# A nanobody against a DUF1292 domain-containing protein

The surface that the nanobody covers on its target, a DUF1292 domain-containing protein, spans several strands, their adjoining loops and a helical stretch. The strands mix hydrophobic side chains with polar ones, while the helical part presents mostly charged groups.

Target sequence: MIRYGDEAWAELKFTKFAYKIEKRDNQWVDVYLTVETAEATPLPLDIIDFKIMVICTHEGHPIQLVTLDEDCDCEYQLTEWEKDQINAFIRSAEINEAIKTKASLVE

Starting nanobody: DVQLVESGGGLVQAGGSLRLSCAASGFTFSFFDLYWGRQAPGKGREWVSGIGGGGTYTAYASSVKGRFTISRDNAKNTLYLQMNNLKPEDTALYYCARINVHKPGSDYWGQGTQVTVSS

The two are predicted to dock like this:
């Protein structure tokens, strides 16, 4: 992850995802991810409770990835490789079907 | 103030092409993922295509995949939609948008640009 104004940064390798899916509205669902990282790529030490919110279409297309710390916007931004890992998980068959199922519920 | 201004719409015959533009201001353009949506007469809004802030991740609705290409120029704060092989069912008001992460249902939209495809 990259923090604006930092001279050094490192890319995270994600080893595990846990998820919770919430319907946002008639166009979007939110996928909240908690992550485990590889031992060689730890989370930054100043992060307390890291999550990634992925805003998706009802068909499971990820549109926006938002980094959170303690449920607030995080100053760390994802690299393209970190985004690719998350998007691959979101597009996996299990998660894609879970998104579509949640989106089809009547509210 | 977030502003999104679409242009490039018009009347085109089926099989034709158009390129839409969206000029953005009031936010750091490269930090945000953006999308094109459309609304046909008597129908709800439909997501068409999205693009990541870096411009490498793209996604398309199945109805337009292979015909439409989304792109962005972060130096010009501009989003594009190249539309090829247009069909009458592509007739709609096209708008560019940014999700309002903190307020569901309050996405930022432009006024839109009309695309009309005649047979």
């Amino acid at each position: 992850m990259i923090r604006y104004g930092d001279e050094a940064w490192a890319e995270l390798k994600f080893t595990k995802f846990a998820y919770k899916i919430e319907k946002r509205d008639n166009q979007w669902v939110d996928v909240y991810l908690t992550v485990e990282t590889a031992e060689a790529t730890p989370l930054p030490l100043d992060i307390i409770d890291f999550k990634i919110m992925v805003i998706c279409t009802h068909e499971g297309h990820p549109i926006q990835l938002v980094t959170l710390d303690e449920d607030c916007d995080c100053e760390y931004q994802l690299t393209e490789w970190e985004k690719d890992q998350i998007n691959a998980f979101i597009r996996s068959a299990e998660i894609n079907e879970a998104i579509k199922t949640k989106a089809s519920l009547v509210e | 103030d977030v502003q999104l201004v679409e242009s490039g719409g018009g009347l085109v015959q089926a099989g034709g092409s158009l390129r839409l533009s969206c000029a953005a201001s009031g936010f750091t353009f490269s930090f945000f993922d953006l999308y094109w949506g459309r609304q046909a007469p008597g129908k709800g809004r439909e997501w068409v295509s999205g693009i990541g802030g870096g411009g490498t991740y793209t996604a398309y609705a199945s109805s337009v995949k292979g015909r439409f290409t989304i792109s962005r120029d972060n130096a010009k704060n501009t989003l594009y939609l190249q539309m090829n092989n247009l069909k009458p069912e592509d007739t709609a008001l096209y708008y560019c948008a940014r999700i309002n992460v903190h307020k569901p249902g309050s996405d930022y939209w432009g006024q839109g640009t009309q695309v009309t495809v005649s047979s």

Residues are numbered sequentially along each chain, without an antibody numbering scheme. All structures and binding effects here are computed rather than measured, and they may be mistaken. Each trial alters the parent, meaning the best design so far. The first parent is the starting nanobody, which cannot be placed on the target with confidence.

## The CDR2 and CDR3 loops

In trial 1, A59L+G105V in the binder is expected to lower affinity for the target. Both substitutions add hydrophobic bulk, one in CDR2 and the other in CDR3. Neither parent nor variant has a reliable pose, so contacts cannot explain the loss. The parent stays.

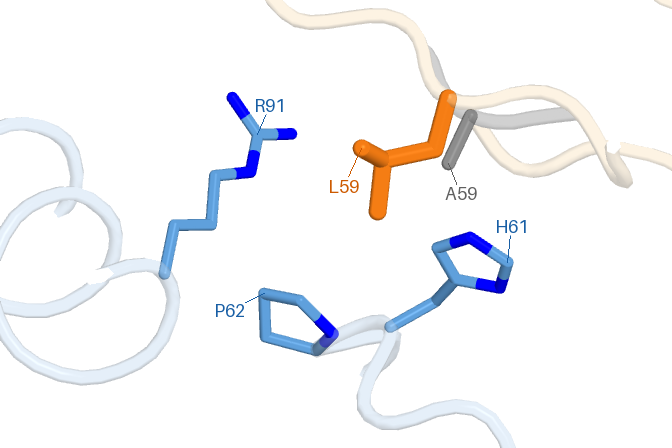
Binder A59L beside target H61, P62 and R91, with the old side chain gray, the new one orange and target residues blue. The close-ups each come from a single predicted structure, whose polar contacts are dashed; only those that persist from model to model count as bonds in the text.

For the K103Q variant of trial 2, the interface is predicted to bind much as before. This CDR3 position loses its positive charge but remains long and polar. The pose is still uncertain, and the substitution is not kept.

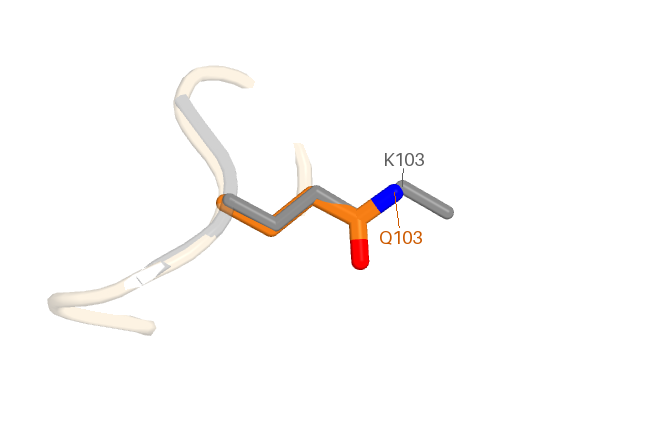
Binder K103Q, with no target residue close enough to be drawn.

In silico, N100E+P104Y in trial 3 should lower affinity. CDR3 gains an acid and trades a constraining proline for a large aromatic residue. With no dependable contacts to compare, the cause remains open, and the starting design continues as parent.

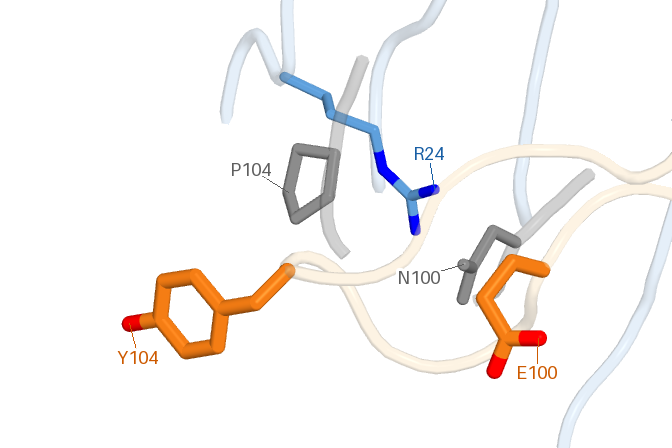
Binder N100E+P104Y with target R24.

In trial 4, G105N is expected to raise affinity. A defined pose now emerges, in which binder N105 rests against target D25 and makes a backbone hydrogen bond to it. Asparagine allows fewer backbone conformations than glycine and may help settle CDR3 in this parent. The variant becomes the new parent.

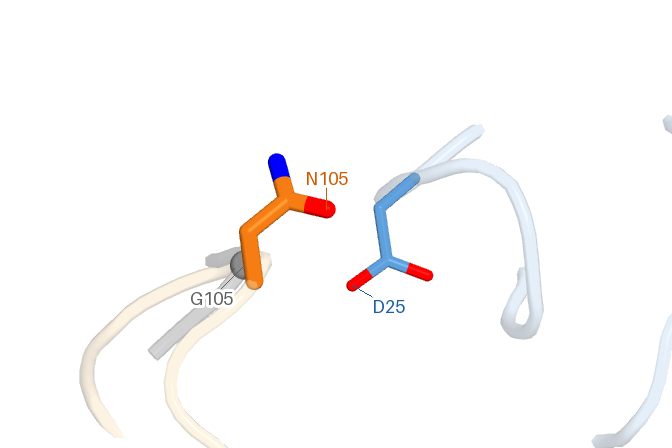
Binder G105N with target D25.

## CDR3 against the target strands

For the F31L+I99P+H102K+N105G variant of trial 5, the interface is predicted to bind worse. In the parent, binder I99 lies against target W28, I55 and I63, binder H102 hydrogen-bonds to target D73, and binder F31 grazes target Q64 and Q77. The variant, which also reverses G105N, has no reliable pose. Proline may distort CDR3 at the hydrophobic patch, but its effect is not isolated. All four substitutions are dropped.

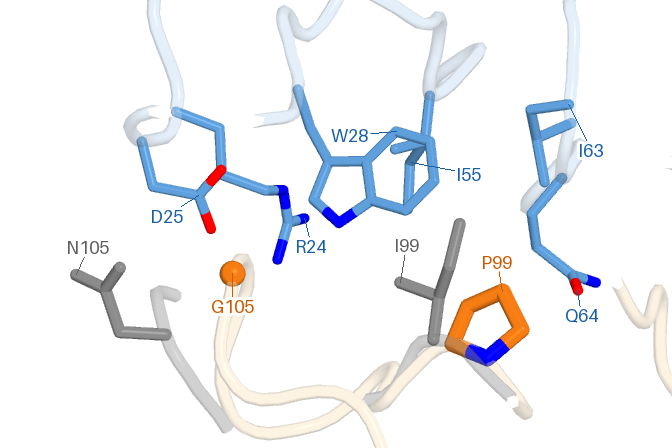
Binder I99P+N105G, with the variant laid onto the earlier design's pose, among target R24, D25, W28, I55, I63 and Q64.

In silico, G54K+N105K in trial 6 should lower affinity. Binder G54 sits at the fringe of target E80, and binder N105 meets target D25, so each lysine is introduced near an acid. Yet the pose becomes uncertain, which suggests that a nearby opposite charge is not sufficient. The parent is retained.

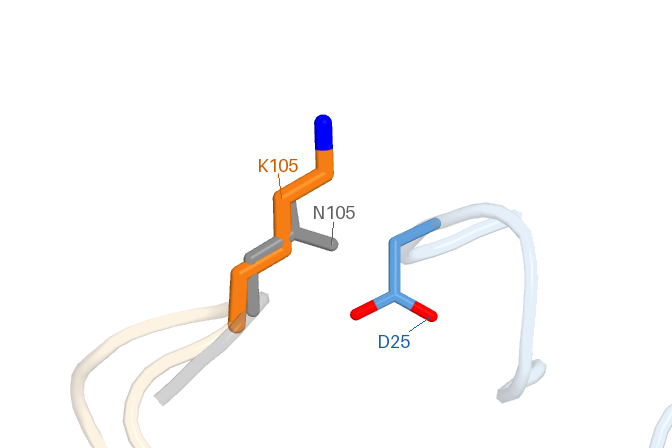
Binder N105K with target D25.

In trial 7, I99L+N105E is expected to lower affinity. Leucine stays hydrophobic but branches differently against target W28, I55 and I63, while glutamate brings a negative charge near target D25. Altered fit or repulsion could underlie the loss of a defined pose. Neither substitution is kept.

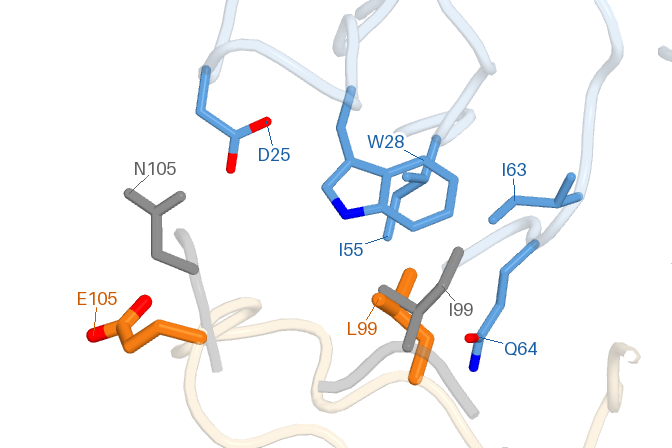
Binder I99L+N105E with target D25, W28, I55, I63 and Q64.

For the N105R variant of trial 8, the interface is predicted to bind worse. This substitution alone is enough to unsettle the pose. Although arginine can pair with aspartate, its long side chain may fit poorly where the loop approaches target D25. The parent keeps N105.

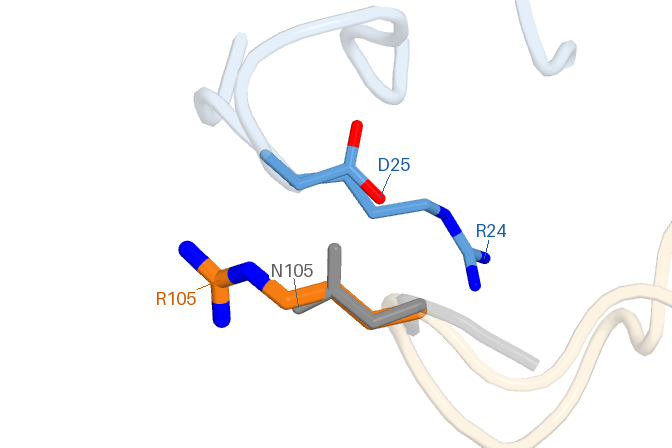
Binder N105R with target R24 and D25.

## CDR2 and the helical edge

In silico, G54S in trial 9 should not appreciably alter affinity. The new hydroxyl hydrogen-bonds to target E80, which glycine only brushes. Such a bond may do little more than replace the bonds both groups make with water. The parent keeps G54.

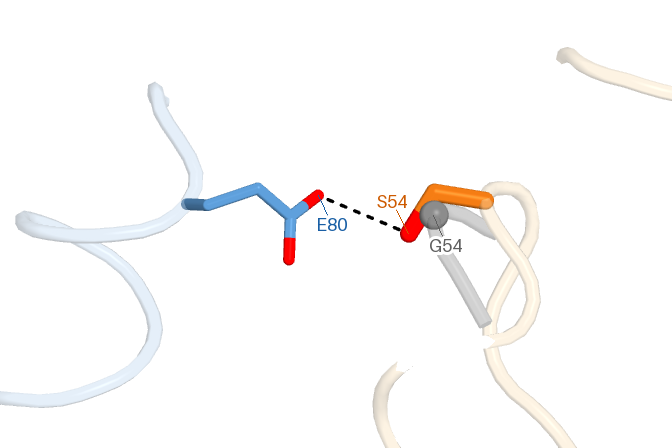
Binder G54S with target E80.

In trial 10, T56S+Y57F+I99P+N105G is expected to lower affinity. Binder T56 hydrogen-bonds to target E80 in the parent, while binder Y57 bonds to the backbone of target P62 and lies against P62, N87 and R91. Serine retains a hydroxyl, whereas phenylalanine lacks one. The variant cannot be placed reliably and is set aside, though the CDR3 substitutions could be as responsible as those in CDR2.

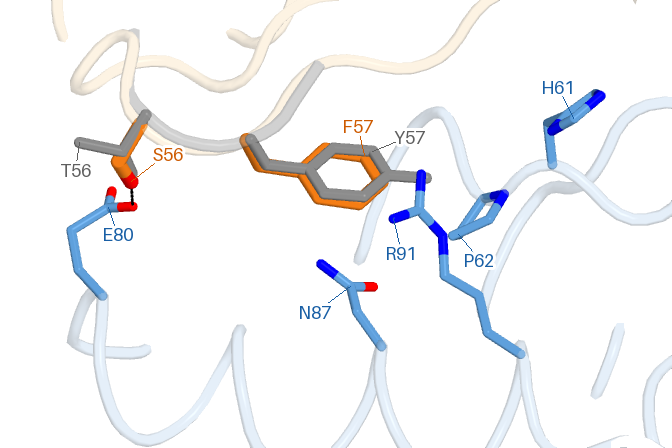
Binder T56S+Y57F with target H61, P62, E80, N87 and R91.

## The CDR3 tip and CDR1

For the P104Y variant of trial 11, the interface is predicted to bind worse. Binder P104 nestles against target R24 and D25, and with tyrosine no clear pose remains. The compact proline ring probably supplies both a close fit and a useful loop shape. The parent stands.

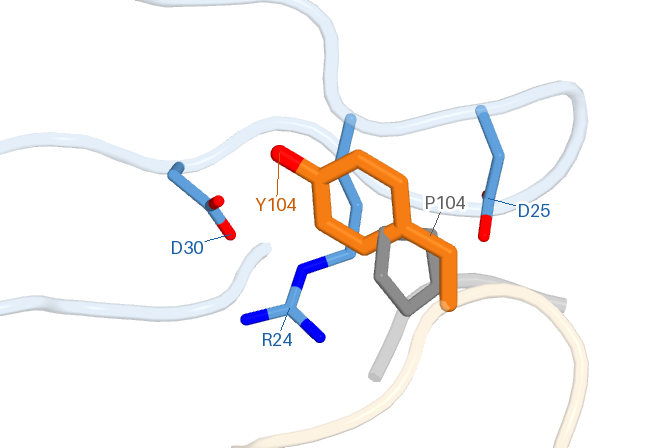
Binder P104Y with target R24, D25 and D30.

In silico, F32N in trial 12 should leave affinity about the same. Binder F32 makes only glancing contact with target Q64, and asparagine finds no lasting partner. The aromatic ring therefore seems to add little to the interface. The substitution is not adopted.

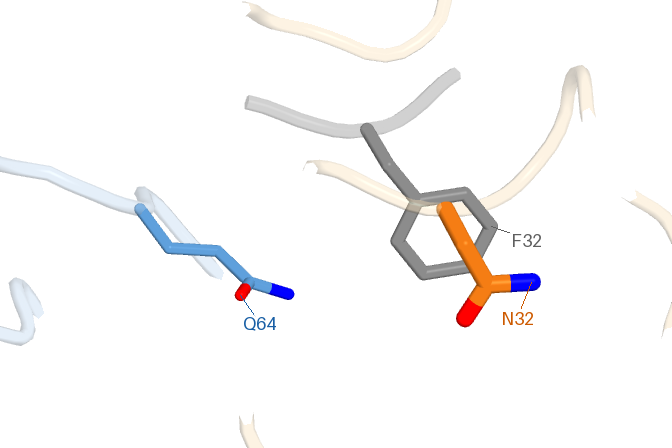
Binder F32N with target Q64.

In trial 13, D33G+G52N is expected to raise affinity greatly. Binder G33 gives up the packing of aspartate against target I63 and Q64 but keeps the backbone hydrogen bond to Q64. In CDR2, N52 lightly meets target I63 and N87.

Contacts shift elsewhere too. Binder F31 gains a backbone hydrogen bond to target Q64, and binder Y35 gains packing and a hydrogen bond with target Q27. Binder W47 leaves target H61 and I63, and binder Y57 loses its bond to the target P62 backbone. Removing a charge beside hydrophobic I63 may let CDR1 seat better, although the two substitutions are not separated here. Both pass into the new parent.

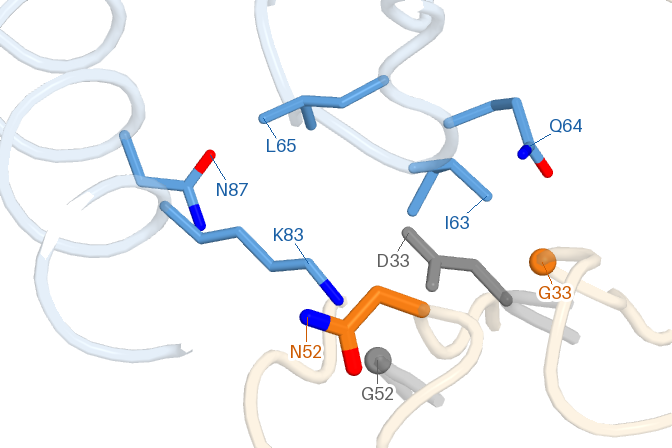
Binder D33G+G52N with target I63, Q64, L65, K83 and N87.

## Across the three loops

For the F32Y+G33D+H102R+N105G variant of trial 14, the interface is predicted to bind far worse. The affected binder positions include G33, H102 and N105, which hydrogen-bond to target Q64, D73 and D25, respectively. The variant has no trustworthy pose. The returning aspartate or the longer arginine might interfere, but no single cause can be assigned. The parent is unchanged.

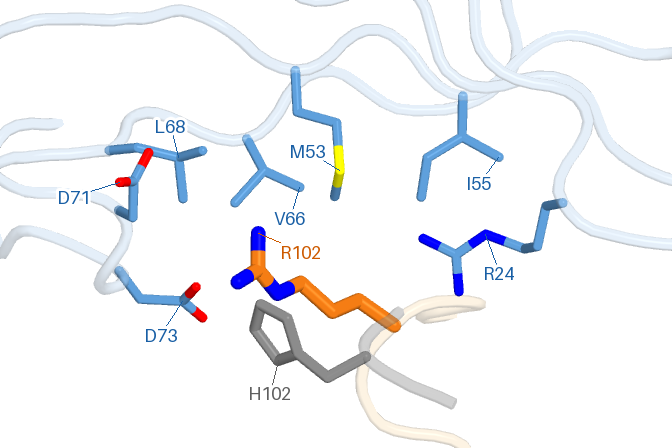
Binder H102R with target R24, M53, I55, V66, L68, D71 and D73.

In silico, L34I+N52G+A59V+D107E in trial 15 should lower affinity sharply. Local changes are modest: binder V59 still lies on target H61, binder E107 still bonds to target W28, and positions 34 and 52 lose only faint contacts. Farther away, binder Y35 loses its packing with target Q27, and binder Y57 loses hydrogen bonds to target H61 and R91. These losses may outweigh the renewed packing of binder N105 against target D25. The variant is discarded.

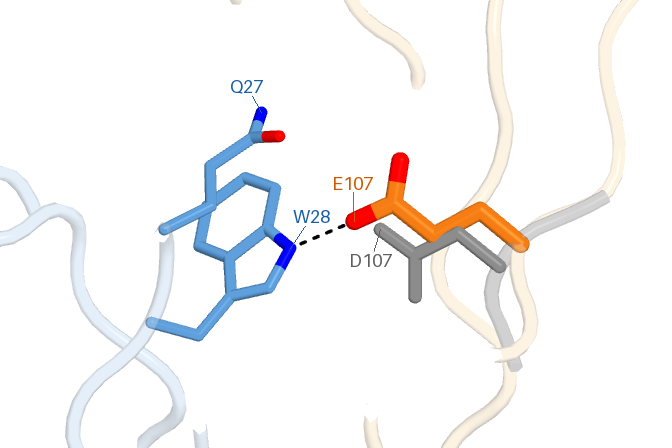
Binder D107E with target Q27 and W28.

In trial 16, F31S+G53S+G54S+T56S is expected to raise affinity. Binder S53 hydrogen-bonds to target K83 and binder S54 to target E80, where the glycines make little or no contact. Binder S56 skims target E80 and D84, and binder S31 preserves the backbone bond to target Q64. Small hydroxyl groups plausibly suit the charged helical surface, though G54S alone makes little difference in an earlier parent. All four serines are carried forward.

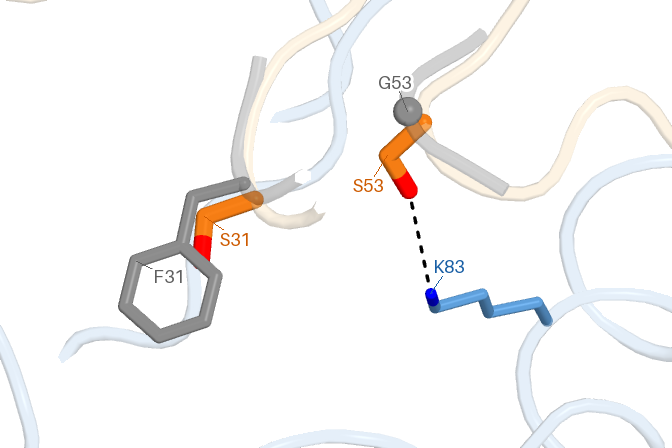
Binder F31S+G53S with target K83.

For the S56R+N105Y variant of trial 17, the interface is predicted to bind far worse. Binder R56 forms salt bridges with target E80 and D84, and binder H102 gains packing against target D73. However, binder Y105 leans on target R24, and the bond to D25 disappears. Binder P104 loses its packing with R24, while binder V101 loses its backbone bond to R24 and its packing with target I55. Disturbance of CDR3 appears to cost more than the salt bridges return, and the parent stays.

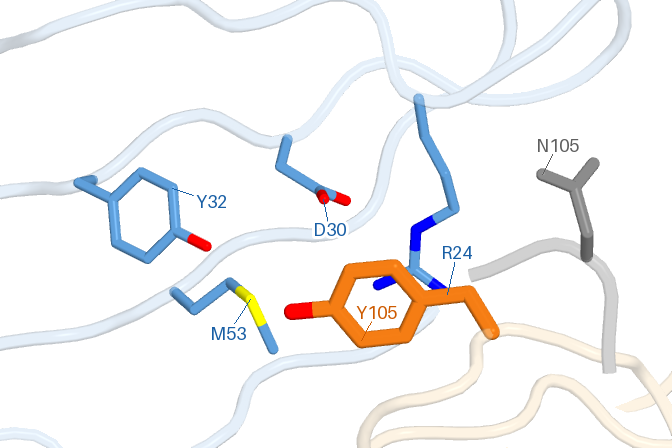
Binder N105Y, with the old binder laid onto the new pose, beside target R24, D30, Y32 and M53.

In silico, S53Y+S54A+V101Y+K103G in trial 18 should lower affinity greatly. It removes the serines that bond to target K83 and E80, along with a lysine that scarcely reaches target R24. It also puts a large ring where binder V101 fits against target I55, Q64 and V66. Crowding and lost hydrogen bonds could both explain why the pose becomes uncertain. None of these substitutions is kept.

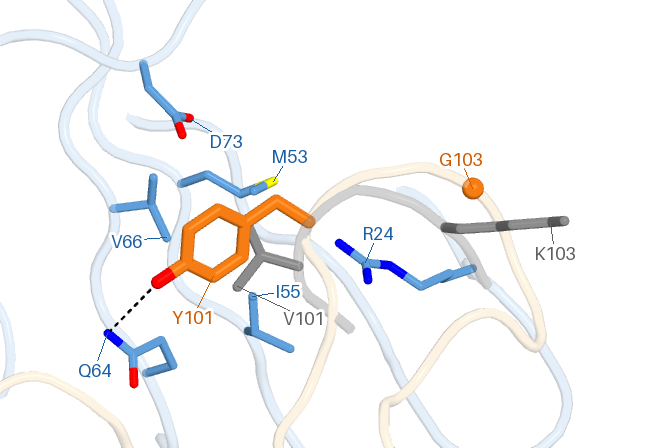
Binder V101Y+K103G with target R24, M53, I55, Q64, V66 and D73.

In trial 19, S31L+N105G is expected to leave affinity essentially intact. Binder L31 keeps the backbone hydrogen bond to target Q64, and binder G105 keeps the one to target D25. Such bonds need no particular side chain, and the rest of this interface may now hold CDR3 in place without asparagine. The parent is retained.

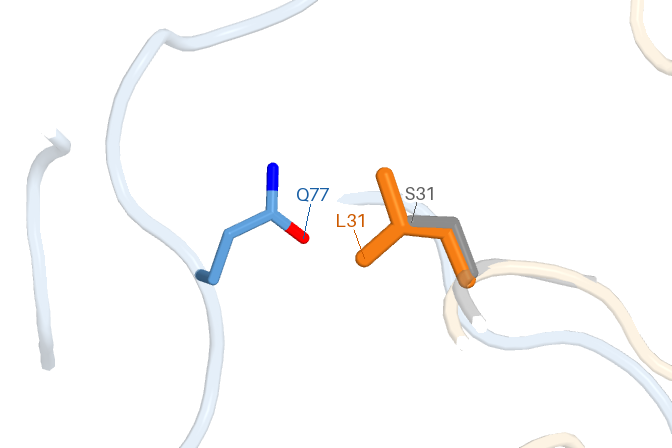
Binder S31L with target Q77.

## The assembled interface

The best design is that of trial 16, which differs from the start by F31S+D33G+G52N+G53S+G54S+T56S+G105N. It is predicted to bind far better than the starting nanobody, and its interface is modelled with confidence.

Final nanobody: DVQLVESGGGLVQAGGSLRLSCAASGFTFSSFGLYWGRQAPGKGREWVSGINSSGSYTAYASSVKGRFTISRDNAKNTLYLQMNNLKPEDTALYYCARINVHKPNSDYWGQGTQVTVSS

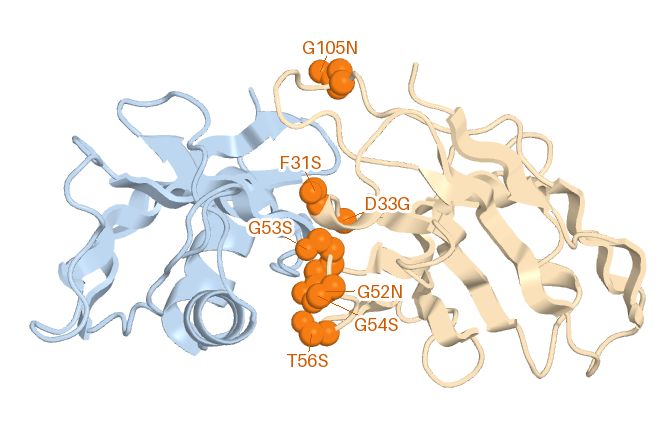
The whole final complex, with the target pale blue, the binder pale orange and side chains that differ from the start as orange spheres.

The predictions favor a compact hydrophobic center, with binder I99 and V101 covering target W28, I55, I63 and V66. Around it, binder N100, V101 and N105 make backbone hydrogen bonds to target R24 or D25, and binder P104 rests on R24. Binder H102 and D107 supply polar partners for target D73 and W28. Aromatic residues flank this center: binder Y35 at target Q27 and W28, framework W47 at target Q27 and T57, and binder Y57 at target H61, P62 and R91.

In CDR1 and CDR2, the predictions favor G33 together with N52, and small hydroxyl side chains at 53 and 54 facing target K83 and E80, although these preferences come from combined substitutions. Binder positions 31 and 32 appear tolerant. Position 105 does well with asparagine, or with glycine once the surrounding interface is established.

The predictions disfavor tyrosine at 104 and arginine at 105. With less certainty, they also argue against other bulky or charged residues at 105, aspartate at 33, and reshaping or enlarging 99 and 101. Overall, they favor preserving close packing and backbone hydrogen bonds over adding long basic side chains to reach the target's acids.